Substitutions in a helical minibinder against a DUF4926 protein

A tryptophan on one strand of the target was the most distinctive residue of this binding site, its broad indole ring lying among phenylalanines, methionines and a polar loop. The target was a DUF4926 domain-containing protein from Cyanophyceae, and the binder was a helical minibinder of 84 residues.

Target sequence: MSKFQLFDGVKLTENIPLTDGGIAPIGTVGAIVEILKNGEAYLVEFFGDWVKYNDQENFVSATQTEKGAFMETIGVEIVYPHQLILIVPAKEMMKVKA

Starting binder sequence: SNEEILEVVDEYIDELEDLIEFFEEKGNDEIVKMLEKLKKRIERKKKKIEKSDDPDENRAILRDITADIGQVFFNIARKLEASQ

Co-folded model of the target and the binder:
């Protein structure tokens, strides 16, 4: 069994380079979106700040309680299990399944 | 393999329907709207998989679907924490 499951919420334990040339710093949060090589690696979608579209179709800052707010995706990267810790088990979203 | 991908997508849709019913019962309209939008987005991408015979394209579409789910689930979890 892999250490992390699909859709688990996770946090970086170290800085990770992003494909676009930036850095996802330690503490950046994300979600498992693919399990690779039977859990030897993971594809993780990393999140930045809460944003929303305003009436002019521009991204603006938001708080997490505002209607329509979502977390911006800053990258999708392959990482290893030691670079992640679990913060939101996917099970909590799926506990209503019969 | 294309049939396997579609089976996985159908399982995701079924799980979303169960979640929508749960949050409808709780009266959480914002989360229901987030899940309904996610379900519609997945259904559109499922149609792309049904029309394509290219396994690399269909795997990429599945990856996009899982990223959509991951984002929405994480957002919901954070919003639920903040509701207190």
């Amino acid at each position: 069994m892999s250490k992390f499951q699909l859709f688990d919420g996770v946090k970086l334990t170290e800085n990770i380079p992003l494909t676009d040339g930036g850095i996802a710093p330690i503490g950046t949060v994300g979600a498992i979106v693919e399990i690779l090589k039977n859990g030897e690696a993971y594809l993780v979608e990393f999140f930045g700040d809460w944003v929303k579209y305003n009436d002019q179709e521009n991204f603006v800052s938001a708080t997490q309680t505002e209607k329509g707010a979502f977390m911006e995706t800053i990258g999708v990267e392959i990482v290893y299990p030691h670079q992640l810790i679990l913060i939101v088990p996917a099970k909590e979203m799926m506990k209503v399944k019969a | 393999s294309n049939e396997e991908i579609l089976e996985v997508v159908d399982e995701y849709i079924d799980e979303l329907e169960d979640l929508i019913e749960f949050f409808e019962e709780k009266g959480n309209d914002e989360i229901v709207k987030m899940l309904e939008k996610l379900k519609k987005r997945i259904e559109r991408k499922k149609k792309k998989i049904e029309k394509s015979d290219d396994p690399d394209e269909n795997r990429a579409i599945l990856r996009d679907i899982t990223a959509d789910i991951g984002q929405v689930f994480f957002n919901i979890a954070r919003k639920l924490e903040a509701s207190q």

All structures and binding effects described here were computed, and none was measured in an experiment.

The binder's third helix supplied most of the starting interface. Its Arg63 formed a salt bridge with target Glu34, its Phe74 lay against target Gly9, Val29, Phe47, Met71 and Ile87, and its Asn75, Arg78 and Lys79 gathered around the tryptophan, Trp50. Each round made substitutions in the binder and compared the result with the parent sequence, meaning the best design up to that point.

In round 1, Y12S + R78S + A82S was predicted to make binding far poorer. In the parent sequence, Tyr12 on the first helix had rested on target Phe7, while Arg78 and Ala82 had met target Trp50 and Gln64, respectively. The variant had no reliable modelled placement. Small, polar serines probably gave up useful packing surface, but the loss could not be assigned to any one.

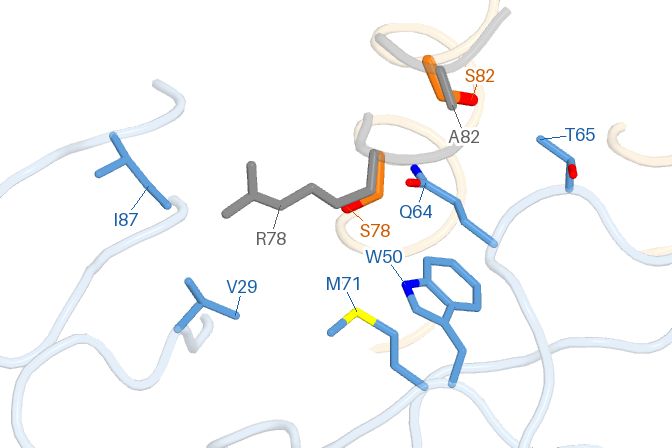
R78S + A82S near target Trp50 and Gln64, with old side chains in gray, new ones in orange and target residues in blue. In every panel, a dashed line is a polar contact in that particular model; the description keeps to bonds found in a majority of the models.

In round 2, the prediction was that K79N would severely compromise binding. Binder Lys79 had lain against target Trp50 and hydrogen-bonded to the backbone of target Gln64, Glu66 and Ala69. Asparagine only grazed Gln64. Lysine offers a long hydrocarbon stem with a charged hydrogen-bond donor at its tip, and asparagine was probably too short to serve either the ring or the loop.

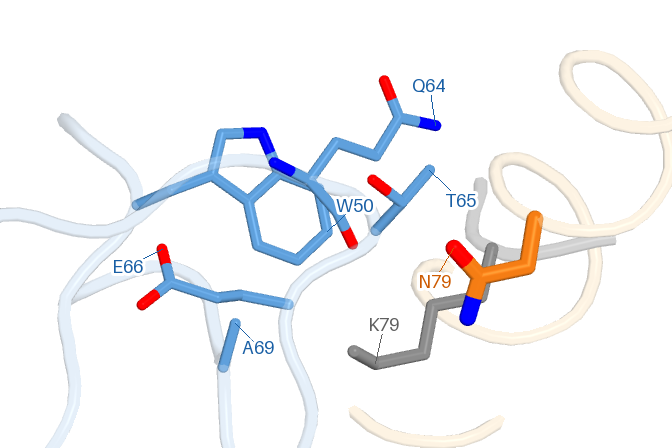
K79N with target Trp50, Gln64, Glu66 and Ala69.

Relative to the parent sequence, F22Y + G70A + K79I in round 3 was expected to bind far worse. No dependable complex emerged. Binder Phe22 had touched target Val96, and binder Gly70 had sat just at the surface formed by target Phe7, Ala31, Glu45 and Phe47. Even a methyl group might have crowded that spot, although the simultaneous removal of Lys79 confounded the comparison.

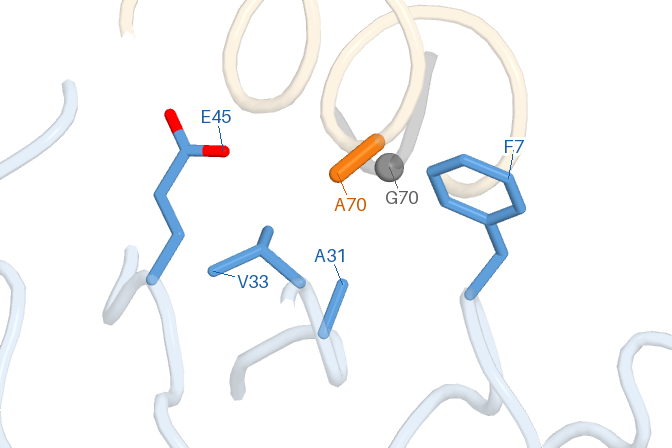
G70A with target Phe7, Ala31, Val33 and Glu45.

The round 4 set, Y12W + K33T + N75S, was predicted to outperform the parent sequence, and it was carried forward. The larger ring of binder Trp12 reached target Leu6 as well as Phe7. Binder Ser75 kept the asparagine's contacts with target Trp50 and Phe70, and hydrogen-bonded to the backbone of target Met71 where asparagine had only packed. Binder position 33, on the second helix, had no steady contact before or after. The wider ring, the new hydrogen bond or both could have explained the gain.

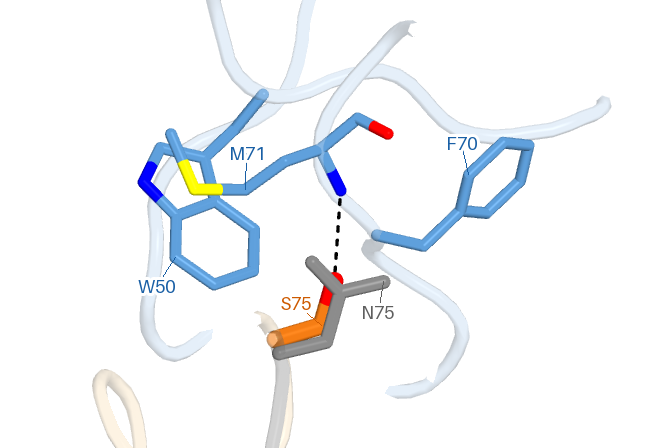
N75S with target Trp50, Phe70 and Met71.

Judged against this new parent sequence, S1G + I69M + K79I in round 5 gave diminished predicted binding. Binder position 1 had no lasting contact, and binder Met69 met target Phe7 as isoleucine had. Binder Ile79 still touched target Trp50, but its hydrocarbon side chain could not hydrogen-bond to the loop, a plausible cause of the decline. Binder Thr66 also lost its hydrogen bond to the backbone of target Val33.

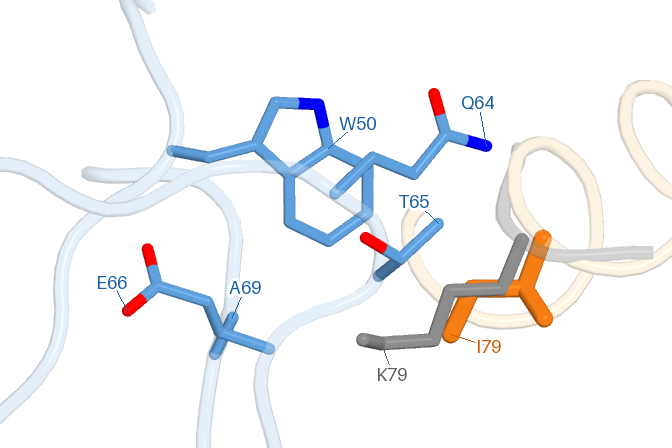
K79I with target Trp50 and the loop residues Gln64, Glu66 and Ala69.

In round 6, L19F + F23Y left predicted binding about as it was, and the parent sequence stayed. On the binder's first helix, Phe19 spread over target Met94, Lys95 and Val96, where leucine had met Val96 alone. Position 23 exchanged a glancing contact with target Val96 for one with Met93. Extra contact with this stretch near the target's end apparently counted for little.

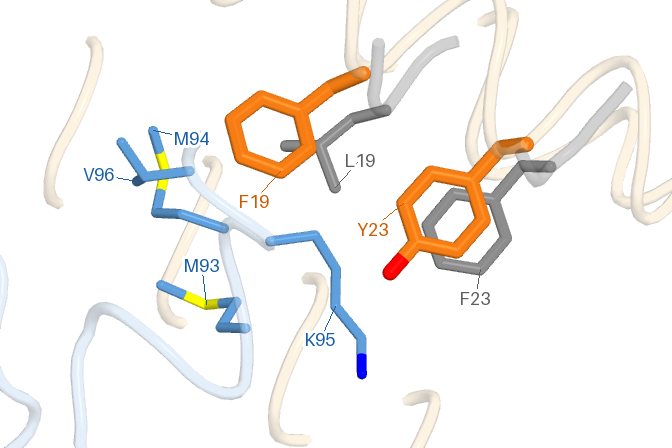
L19F + F23Y with target Met93, Met94, Lys95 and Val96.

With Q71N in round 7, predicted binding was comparable, and the substitution was not kept. Binder Gln71 had packed against target Phe47 and Phe70 and hydrogen-bonded to target Thr73, the backbone of target Met71 and, through its own backbone, target Glu45. The shorter asparagine retained the Phe47 and Met71 interactions, which may have been enough.

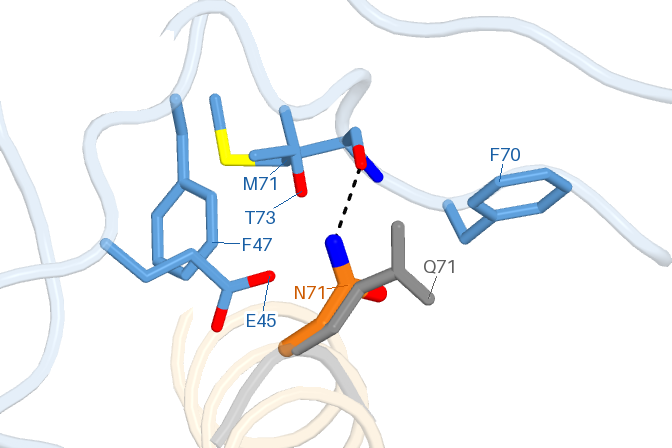
Q71N with target Glu45, Phe47, Phe70, Met71 and Thr73.

In round 8, E30Q + R78M was expected to improve binding, and it became the parent sequence. Binder Gln30 touched target Lys67 as glutamate had. Binder Met78 preserved the arginine's packing on target Trp50 and its main-chain hydrogen bond to target Gln64. The contacts did not explain the gain. Methionine may have offered similar flexible reach without a charge to desolvate, but it was never tested alone.

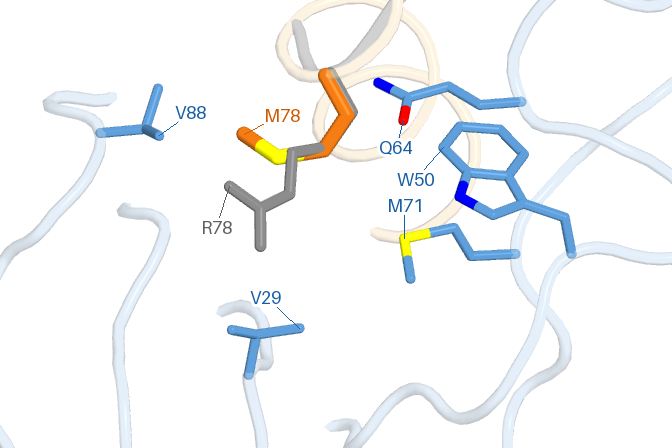
R78M with target Val29, Trp50, Gln64, Met71 and Val88.

Relative to that parent sequence, K79I alone in round 9 was predicted to bind worse. Isoleucine again kept the contact with target Trp50 and gave up the bonds to the loop backbone. Binder Gln30 found a hydrogen bond to the backbone of target Gln64, evidently without making up the difference. This isolated change suggested that hydrophobic contact was only part of the lysine's contribution.

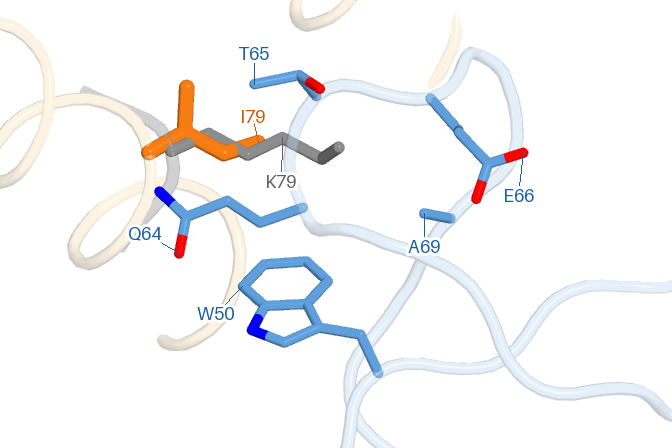
K79I with target Trp50, Gln64, Thr65, Glu66 and Ala69.

The round 10 pair, Q71L + M78T, was predicted to underperform the parent sequence by a wide margin. Binder Leu71 packed against target Phe47 and Met71 but made none of the glutamine's hydrogen bonds, while binder Thr78 kept the methionine's partners. Since asparagine had been tolerated at position 71, losing the amide was a reasonable suspect. Threonine, which is branched close to the backbone and favors helices less, could also have contributed.

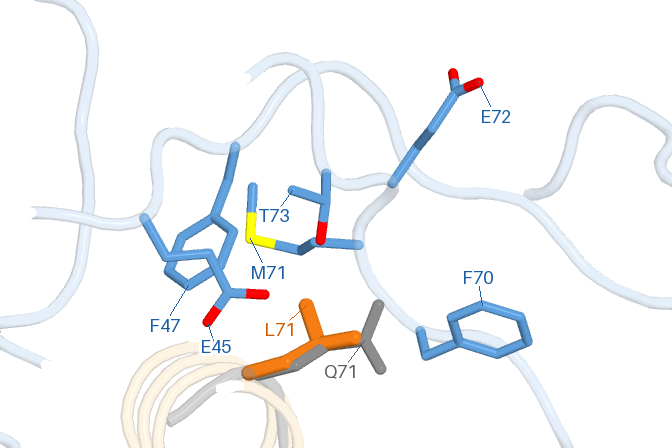
Q71L with target Glu45, Phe47, Phe70, Met71 and Thr73.

Judged against the parent sequence, D18N + L19A + K79L in round 11 gave greatly diminished predicted binding. Binder Asn18 still touched target Lys97, but Ala19 barely reached target Val96, where leucine had packed against both Met93 and Val96. Binder Leu79 met target Trp50 and Gln64 without hydrogen-bonding to the loop. That echoed the isoleucine result, and the reduced packing of the first helix may have added to the cost.

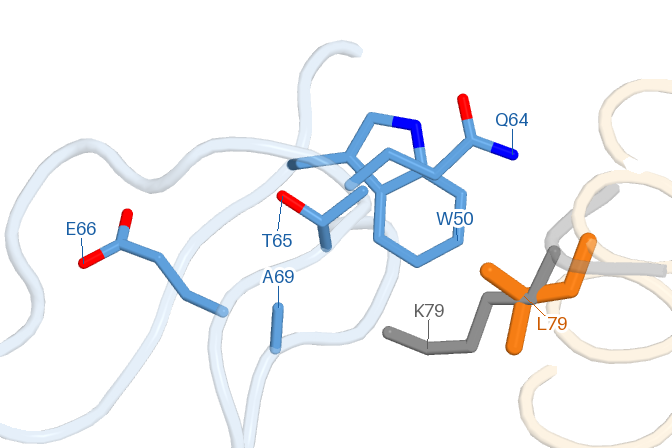
K79L with target Trp50, Gln64, Glu66 and Ala69.

In round 12, G70H + K79R was predicted to weaken binding sharply. The binder could not be placed with confidence, so no new contacts could be read. Arginine retained the positive charge at binder position 79, though with a wider tip, and histidine put a whole ring where binder Gly70 had lain close to the target. Either might have fitted badly.

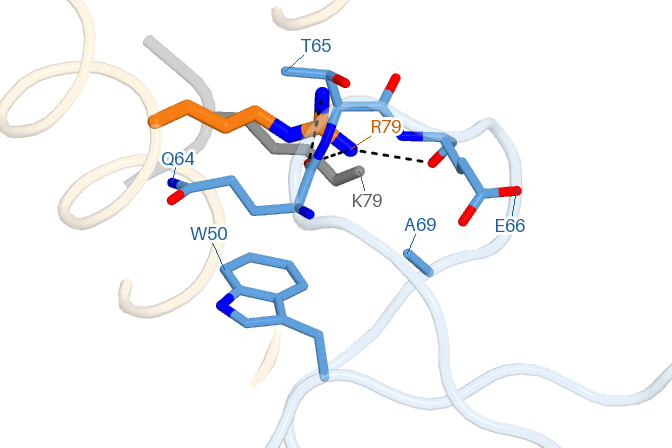
K79R with target Trp50 and the loop from Gln64 to Ala69.

With A67V in round 13, predicted binding was better, and the variant became the parent sequence. Binder Ala67 had scarcely reached target Val33 and Glu45, whereas valine packed against both. Neighboring binder Thr66 regained its packing on target Val33, and binder Phe23 settled against target Val96. The gain belonged to this single substitution, whose added methyl groups probably filled a small gap.

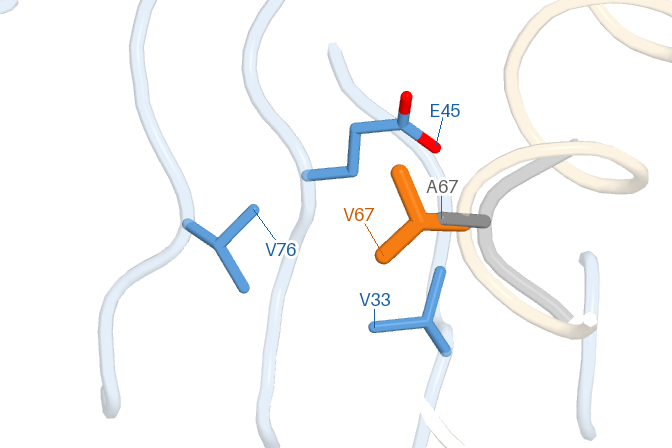
A67V with target Val33, Glu45 and Val76.

In round 14, K37Q + Q71N was expected to leave binding essentially untouched, and it was not adopted. Binder position 37 stayed clear of any steady contact. This time binder Asn71 kept the hydrogen bonds to target Glu45, Met71 and Thr73, losing only the packing on target Phe70. Either amide length seemed to serve.

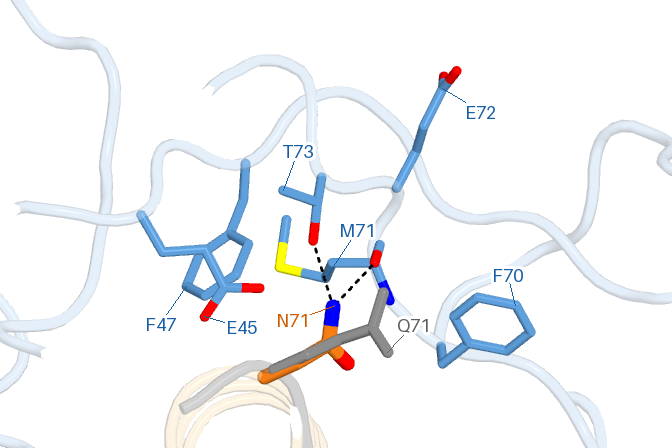
Q71N with target Glu45, Phe47, Met71, Glu72 and Thr73.

Relative to the parent sequence, F22E + G70R + M78W in round 15 was predicted to bind far worse, with no trustworthy arrangement of the complex. Glutamate replaced a ring that had rested on target Val96 and Lys97, and tryptophan added bulk beside target Trp50. Every variant replacing binder Gly70 had now lacked a reliable placement, which suggested little room there, though each carried other substitutions.

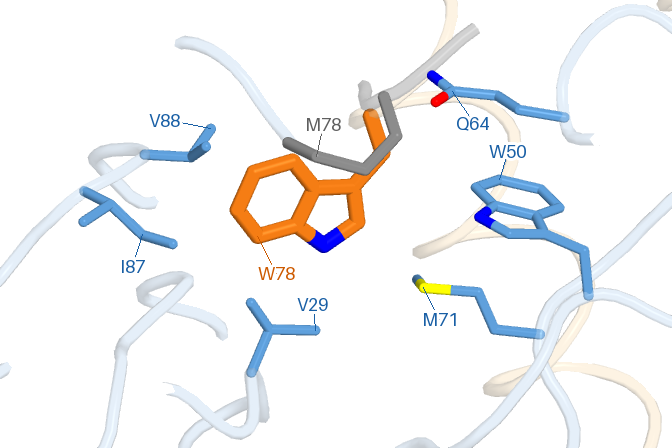
M78W with target Val29, Trp50, Gln64, Met71, Ile87 and Val88.

The round 16 set, V67T + A77P + M78L, was predicted to fall far below the parent sequence. Binder Thr67 and Leu78 kept their predecessors' partners, and binder Pro77 packed on target Val88 and Met93, which alanine had only brushed. Binder Thr66 lost its hydrogen bond to target Val33. These changes hardly explained so large a drop. Proline lacks the backbone amide hydrogen that a helix needs, so it may have strained the main binding helix, though its effect was not isolated.

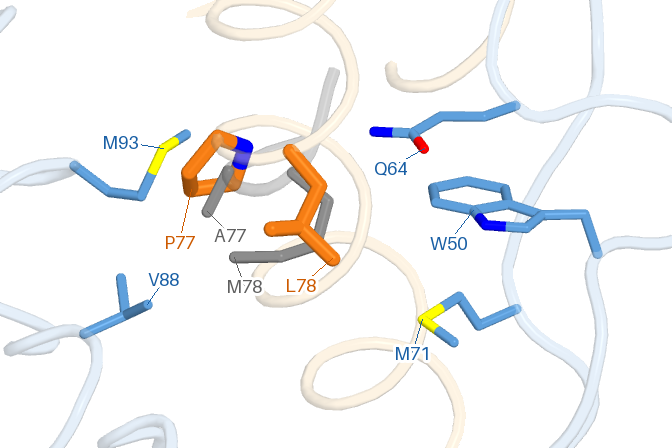
A77P + M78L with target Trp50, Gln64, Met71, Val88 and Met93.

Judged against the parent sequence, T66A + I69M + L80I in round 17 gave improved predicted binding and was kept. Binder Ala66 still packed on target Phe7 and Val33 without the threonine's hydrogen bond, so that bond appeared dispensable. Binder Met69 stayed on target Phe7, which binder Phe73 now also met, and Ile80 lost the leucine's faint contact with target Val96. Closer packing around Phe7, or the stronger helix preference of alanine and methionine, may have helped. No single substitution could be credited.

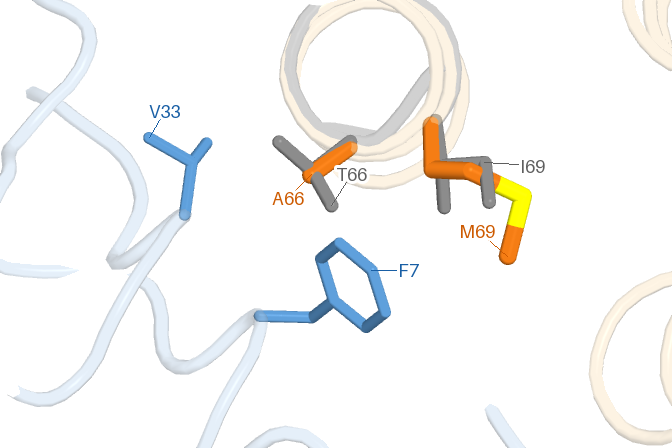
T66A + I69M with target Phe7 and Val33.

That variant was the best design overall, with a confidently modelled interface and far better predicted binding than the start. It carried Y12W + E30Q + K33T + T66A + A67V + I69M + N75S + R78M + L80I.

Final binder sequence: SNEEILEVVDEWIDELEDLIEFFEEKGNDQIVTMLEKLKKRIERKKKKIEKSDDPDENRAILRDIAVDMGQVFFSIAMKIEASQ

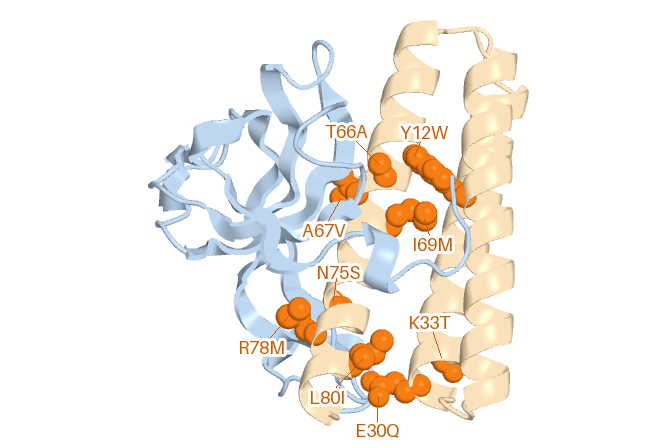
The whole final complex, with the target in pale blue, the binder in pale orange and side chains that differ from the start as orange spheres.

Taken together, the predictions favored a binder whose third helix combined close hydrophobic packing with well-placed hydrogen bonds. The clearest preferences were for lysine at binder position 79, spanning target Trp50 and the adjoining loop backbone, and for valine over alanine at binder position 67, against target Val33 and Glu45. Binder position 71 accepted glutamine or asparagine, either of which could bond to the backbone of target Met71.

Supported only in combination were binder Ser75 and Met78 beside target Trp50, and binder Trp12, Ala66 and Met69 around target Phe7. Binder Phe74 in its hydrophobic patch and Arg63 at target Glu34 persisted in the final interface but were never varied.

The predictions argued against short or purely hydrophobic replacements for binder Lys79. Less directly, they argued against any side chain at binder position 70, leucine at 71 and proline within the third helix, and they showed no clear benefit from larger aromatic residues at binder positions 19 and 23.